The target is a DUF2939 domain-containing protein from Hymenobacter.

Target sequence: MKKLLLIAVLAAVGIGGYLYYKRLVGGPEYALMQAVKAAKMHDVATFEHYVDLHTLTDDLVEQMTDQRVMEAIPGGGSMLMQGALRLLKPQLGQVARQEIVRYIEANPSGAATRPALPVKVLGMAGAIISPDSRFKGIKYNQRQGNDALVGLEFTQPRYDTTLVLEVKLQNQGDHWQVKQITNGGELARQVAQLEKQRTQKR

Starting minibinder: SEAARRARNHRARIQVQVFAIGIEALYLPPEERRDYAERHAAELREVMREEGKGIMPDEEIDATIDPQMPIVLAILDDAA

This is the structural model for those sequences.
Amino acid sequence: MKKLLLIAVLAAVGIGGYLYYKRLVGGPEYALMQAVKAAKMHDVATFEHYVDLHTLTDDLVEQMTDQRVMEAIPGGGSMLMQGALRLLKPQLGQVARQEIVRYIEANPSGAATRPALPVKVLGMAGAIISPDSRFKGIKYNQRQGNDALVGLEFTQPRYDTTLVLEVKLQNQGDHWQVKQITNGGELARQVAQLEKQRTQKR
Amino acid sequence: SEAARRARNHRARIQVQVFAIGIEALYLPPEERRDYAERHAAELREVMREEGKGIMPDEEIDATIDPQMPIVLAILDDAA
């Protein structure tokens, strides 16, 4: 009897430990850690395994070019601005993807050649990715089936603030993958207002 | 072809960055905007010519920037 109980306990611990380990390596937080590690290791292929760049950038461009976001920029609601944006919009997603890949591949010392707008648009929504921003931690992780919303908190030294970047991940079967920055438009609008206040403050 | 793709990509970079100069200038006092945009467009031209070596000729880089500058300056004036 005691030998059967010992065997059952060891099996339960082993099975439980294996299932817990699988959950850790198969979870949304693991995917985010792998994406960050891949970026630091200049490994674009692994980064794209955990981040759907095409979906992410196309959706982010749609959010950044939303009327409410553009109205937060001085003159952003003007007919001339909207006309210019309409002409550029087909290119924004491609340029953003290329600049992210260039950033991942580049030695950090090459940051001086970073382009203005795609980095600033990503930098306004992702001012959290700038050299001065620091990751503070995961503020929340809300998993519902094959979808997860993860709040990432970052410092914003330029504006003496913190921001929460909310990402949506989707279970692909054998790994989770970042699909969307759900509050990218909201962050862009907030950053635009903060920048306006900063440049008016003398 | 690969050469055409690289040229298309470089042209897109130029167009996006000229637009970005305009957005940056809008955060400045109205009297500073034109000078800011013209200075940064001149700097951008030199950077894009250097990075464009082997991709597209300087005259094509100029032909990408120059038509956009009146549009950018008009946006700045309209916002004033």

All structures and binding effects here are model predictions, and experiments might show something different.

What do V16→Y/F19→M do in the binder's first helix? The variant is predicted to bind much more weakly, and cannot be placed reliably. Originally, V16 meets target L92, V95 and L117, while F19 lies against target M81, A84, L85, L88 and L117. Tyrosine may crowd this greasy surface, and flexible methionine may cover it less well than a ring.

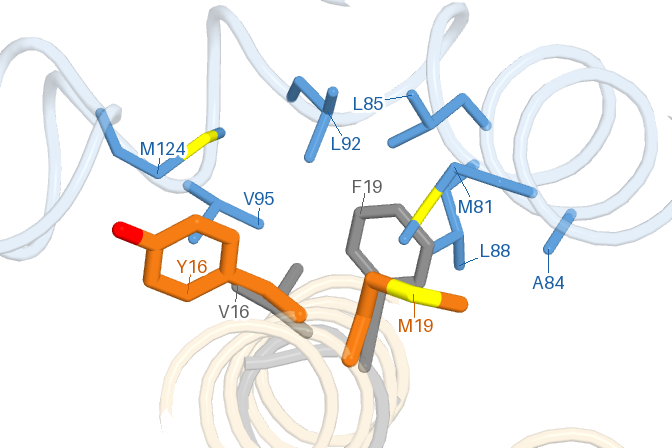
V16→Y/F19→M near target M81, L88 and V95, with old side chains gray, new ones orange and target residues blue. Dashes in these pictures mark polar contacts in a single prediction; only those that persist from model to model count as bonds in the text.

How does the starting design take F19→Y/A74→I? It is predicted to bind more weakly. In a shifted pose, I74 in the binder's third helix leans on target L80, but Y19 keeps only target A84 and L88, and binder V16 and A20 lose target L117. A hydroxyl plausibly suits this nonpolar patch poorly.

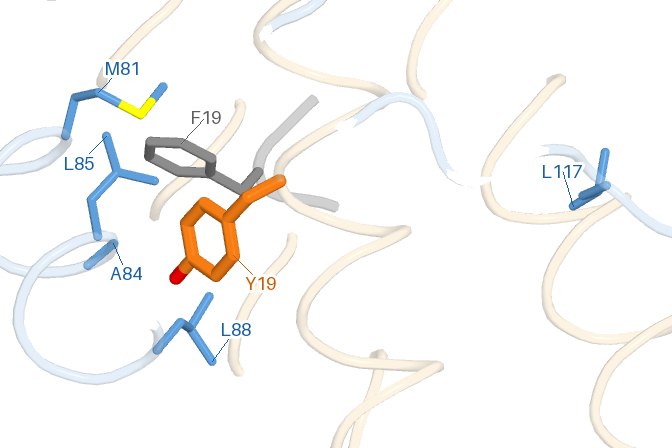
F19→Y beside target M81, A84, L85 and L88.

What about V16→A/E51→Q/A74→N? Predicted binding is about the same, so the starting design remains the current lead. The pose is different, however: binder A16 now meets target E29 and I138, while binder Q51 and N74 have no lasting contact. This says little about whether the original site tolerates alanine.

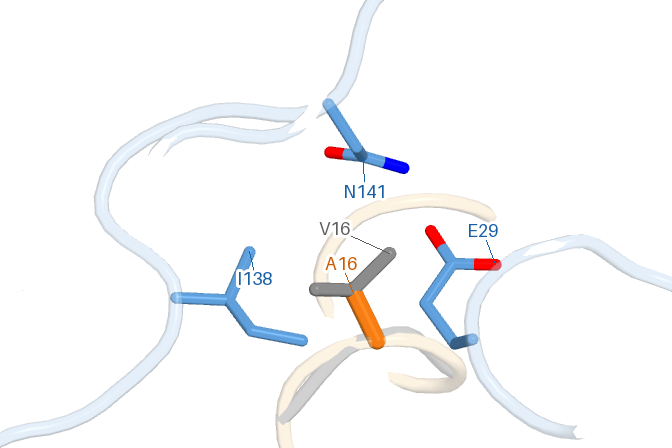
V16→A with target E29, I138 and N141.

Suppose the substitutions are R13→H/A20→V/L26→K? The binder is predicted to bind much more weakly and finds no dependable pose. Histidine is unlikely to preserve R13's salt bridge with target E99. Valine adds bulk where A20 meets target L117, and lysine brings charge where L26 meets target P74. Any of these could be responsible.

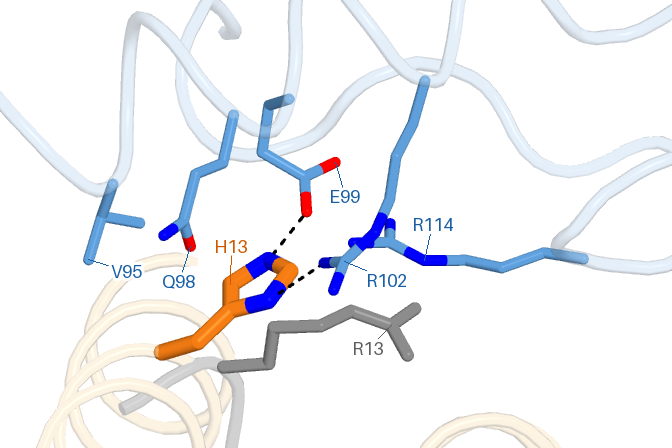
R13→H near target Q98, E99 and R102.

Where do Q15→R/E24→P/Y27→F take the design? This variant is predicted to bind more tightly and becomes the current lead. Binder F27 keeps tyrosine's contacts with target I73, P74, A192 and E195, adds M124 and K196, and makes a backbone hydrogen bond to T199. Shedding the hydroxyl may let the ring settle better. Binder P24 gives up the salt bridge to target K120, and R15, like the glutamine before it, only grazes target L88 and Q91. The pose also shifts, bringing binder L44 to target L117 and binder V16 to target V121, so no single substitution can take the credit.

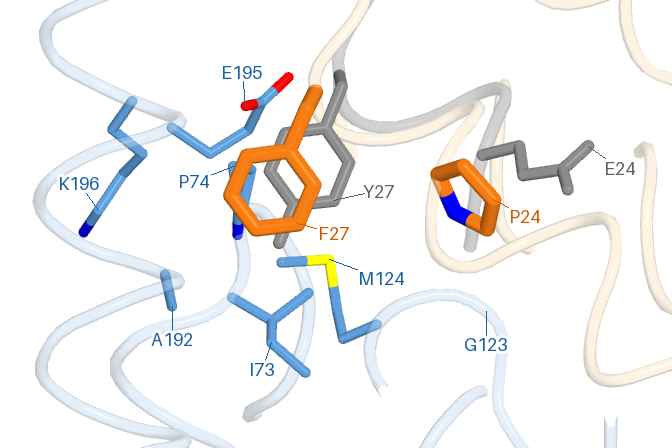
Y27→F/E24→P with target I73, P74, M124 and K196.

With those three in place, what follows from N9→S/L26→Y/E51→L? Much weaker binding is predicted, with no trustworthy pose. In the current lead, binder N9 hydrogen-bonds to target Q94, L26 rests on target I73 and P74, and E51 in the second helix forms a salt bridge with target R102. Serine may be too short, tyrosine may be too broad, and leucine cannot pair with a charge.

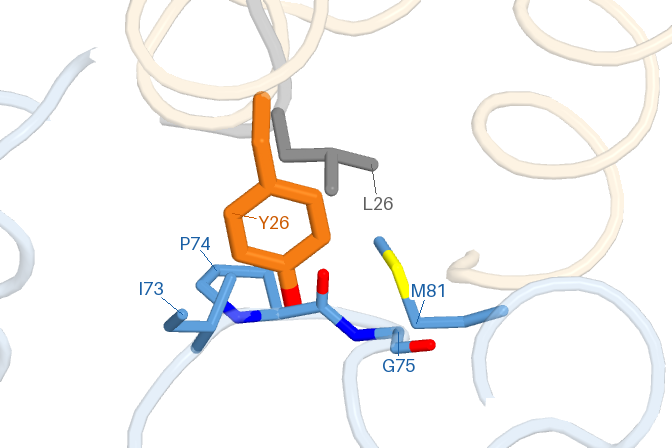
L26→Y near target I73, P74 and G75.

And if the side chains all stay hydrophobic, as in L26→W/A74→I/I75→L? Again the binder is predicted to bind far more weakly, and its placement is uncertain. Tryptophan may overfill the space by target I73 and P74. Binder A74 only brushes target L80, whereas I75 fits against target L80 and M81, where even leucine's different branching could matter.

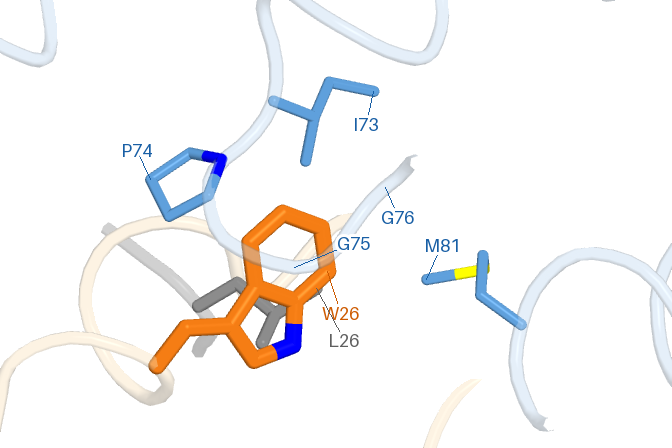
L26→W beside target I73, P74 and M81.

How do I23→W/H40→Q/M48→K fare? This step is predicted to bind much more weakly, without a settled pose. Binder I23 lightly touches target I73, M81 and M124, but light contact need not mean room for tryptophan. Binder H40 and M48 have no steady partner on the target, so any effect there might act through the binder's own fold.

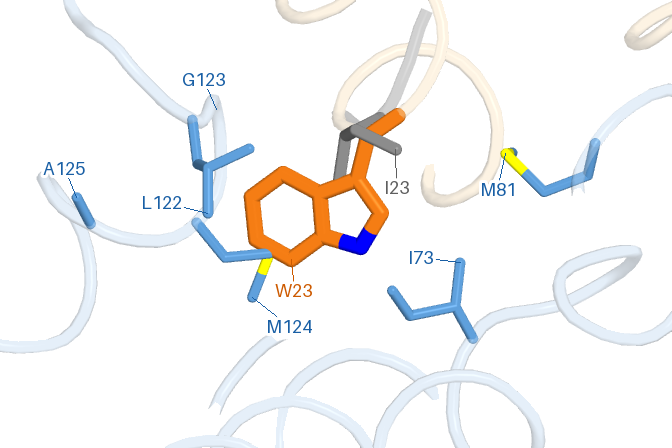
I23→W among target I73, M81 and M124.

What happens with Q17→H/E51→N? The pair is predicted to bind far more weakly, and no reliable complex emerges. Binder Q17 only skims target E99 and V121, while E51 pairs with target R102. Neutral asparagine cannot keep that salt bridge, a possible cause that this step cannot separate from the histidine.

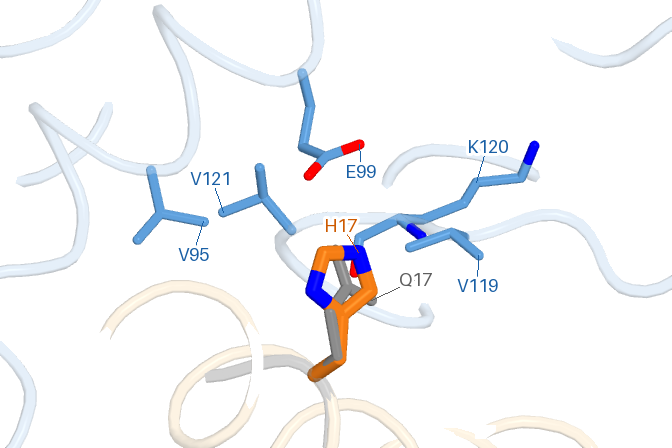
Q17→H near target E99, K120 and V121.

What comes of a charge reversal and a restored hydroxyl, R13→E/F27→Y? The variant is predicted to bind much more weakly. Binder E13 trades the salt bridge with target E99 for one with R102, removing a like-charge pairing but perhaps creating another with E99. Binder Y27 retains only target P74 and E195 and loses the backbone hydrogen bond to T199. That fits a preference for phenylalanine, without isolating it.

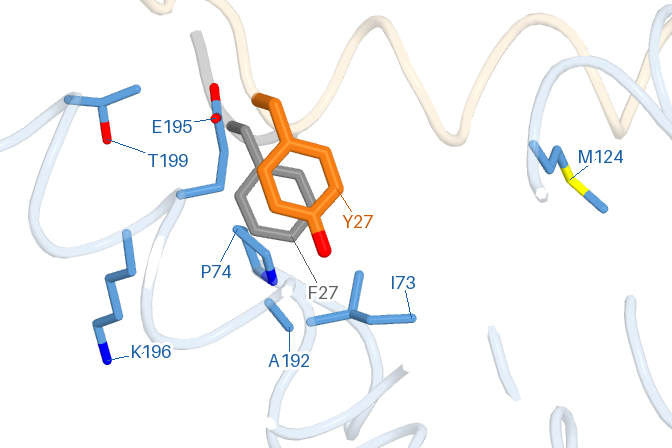
F27→Y with target P74, E195, K196 and T199.

How does the current lead respond to I23→M/L44→A/A79→I? It is predicted to bind far more weakly. Binder M23 and I79 make firmer contact than their predecessors, with target M81 and with target P74 and G75 respectively, while A44 no longer reaches target L117. Trimming that leucine may cost packing, but the contacts do not readily explain so large a drop.

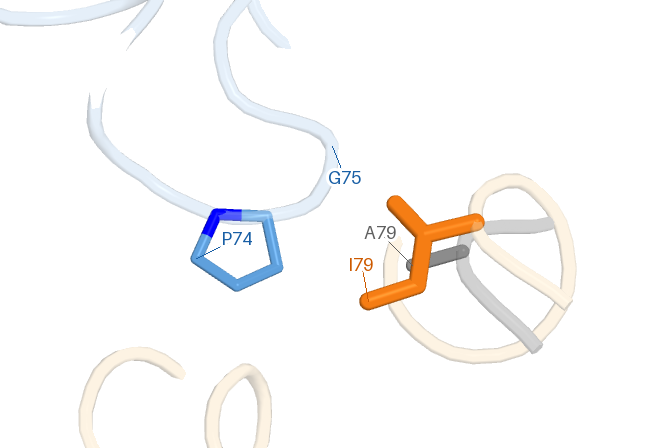
A79→I beside target P74 and G75.

What of two modest substitutions, A12→S/A79→V? Predicted binding is much weaker, and the binder takes a different pose. Its S12 loses alanine's contact with target Q91, and V79 lands on target K37, K40 and M41, rather than near P74 and G75. Both replacements favor helices less than alanine does, which might contribute.

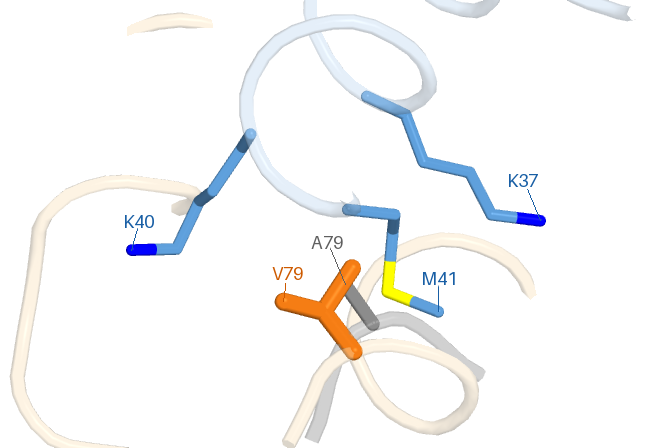
A79→V with target K37, K40 and M41.

What do H40→L/E51→I bring to the second helix? The design is predicted to bind much more weakly, with its position unresolved. Binder H40 has no regular target contact to lose, but isoleucine at 51 removes the charge that pairs with target R102. The loss could come from that pairing or from altered packing within the binder.

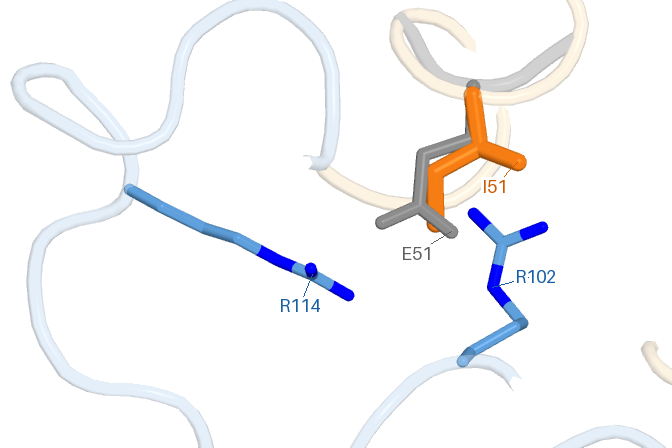
E51→I near target R102 and R114.

How do two phenylalanines, P24→F/A74→F, affect things? They yield a binder predicted to bind far more weakly, with no convincing pose. Binder P24 makes no steady target contact and A74 just grazes target L80. Large rings may obstruct the approach, though the existing contacts offer little explanation.

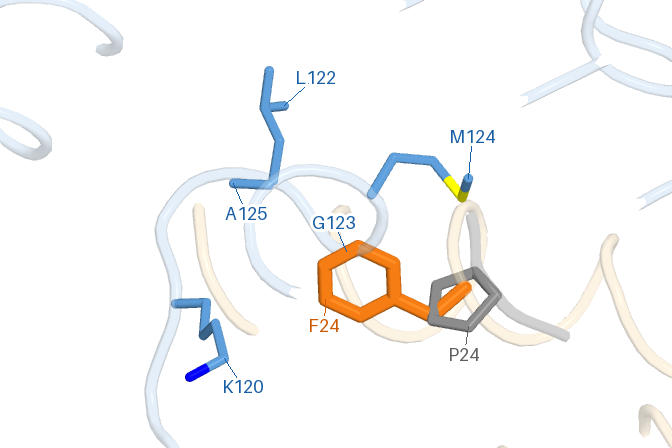
P24→F near target K120, G123 and M124.

And I75→F/D78→E in the third helix? Here too the variant is predicted to bind much more weakly and cannot be placed with confidence. A ring may not fit where binder I75 nestles against target L80 and M81. Glutamate keeps the charge of binder D78 but lengthens a side chain that already skims target S78 and L80.

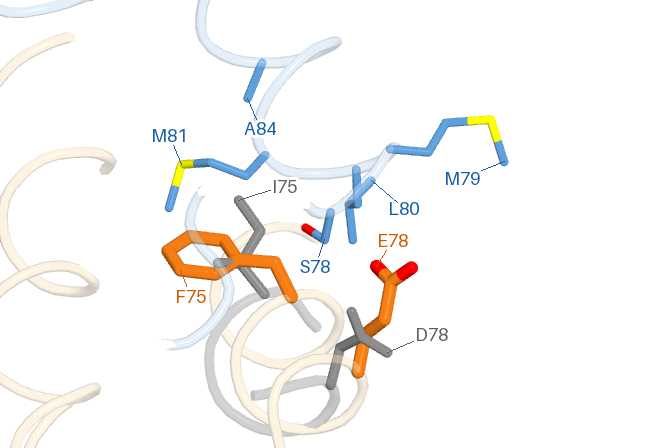
I75→F/D78→E beside target S78, L80 and M81.

What results from N9→E/E51→I? Predicted binding is essentially unchanged, and the current lead stays. The binder adopts a different pose, losing both its hydrogen bond to target Q94 and its salt bridge to target R102, with neither new residue finding a steady partner. So losing E51 does not always weaken predicted binding, although here the original arrangement goes with it.

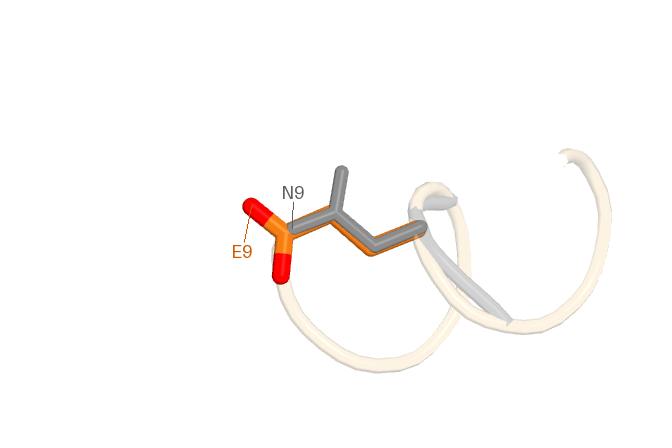
N9→E, with no target residue close enough to be drawn.

What about Q17→H/I65→L? The design is predicted to bind more tightly, and becomes the current lead. Where glutamine made only glancing contacts, binder H17 lies against target E99, L117 and K120, plausibly because its flat, polar ring suits this mix of charged and greasy groups. Binder N9 gains target Q98, while V16 and L44 lose target V121 and L117 respectively. Position 65 has no steady target contact before or after, but could act through the fold. The contrast with Q17→H/E51→N suggests that the accompanying substitution matters greatly.

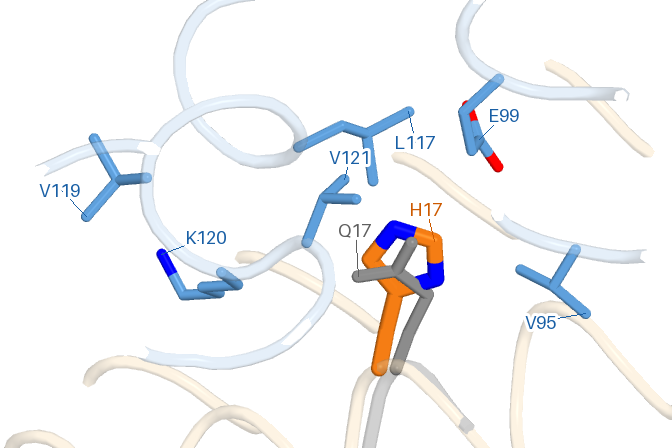
Q17→H with target E99, L117 and K120.

From there, what do N9→F/A12→H/R13→Q do? The variant is predicted to bind far more weakly, in a different pose. Binder F9 loses target Q94 and Q98, Q13 loses the salt bridge to target E99, and H12 meets target N141 instead of Q91. Together these residues probably help set the first helix's position.

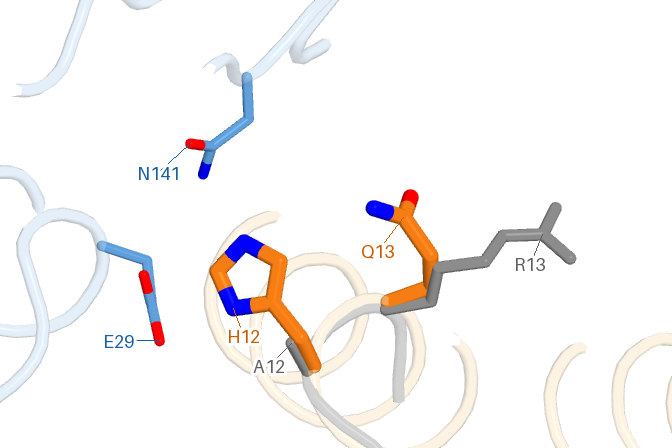
R13→Q/A12→H with target E29 and N141.

The best design overall carries Q15→R/Q17→H/E24→P/Y27→F/I65→L. It is predicted to bind much more tightly than the start, with a confidently modelled interface.

Final sequence: SEAARRARNHRARIRVHVFAIGIPALFLPPEERRDYAERHAAELREVMREEGKGIMPDEEIDATLDPQMPIVLAILDDAA

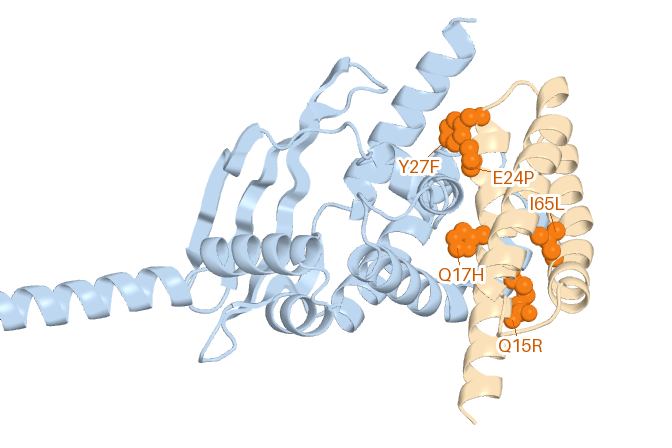
The final complex, with the target pale blue, the binder pale orange and side chains that differ from the start as orange spheres.

The predictions favor a binder whose first helix carries most of the interface, with a hydrophobic middle: compact V16 against target L92 and V95, aromatic F19 against target M81, A84, L85 and L88, and I23 against target M81. Farther along, they favor L26 and F27 at target I73 and P74, with the ring also reaching A192, E195 and K196. At the polar end, the favored design has a hydrogen-bonding N9 for target Q94, a small A12 by target Q91, a positive R13 for target E99, and the H17 ring between target E99, L117 and K120. From the other helices, binder V47 meets target L117, I75 covers target L80 and M81, and D78 adjoins L80.

The predictions disfavor hydroxyl-bearing rings at binder positions 19 and 27, and larger aromatics at 16, 23, 24, 26, 74 and 75. They also argue for keeping R13 and E51, although E51 is not a steady contact in the final model. Since every step combines substitutions, these preferences are inferences rather than isolated effects.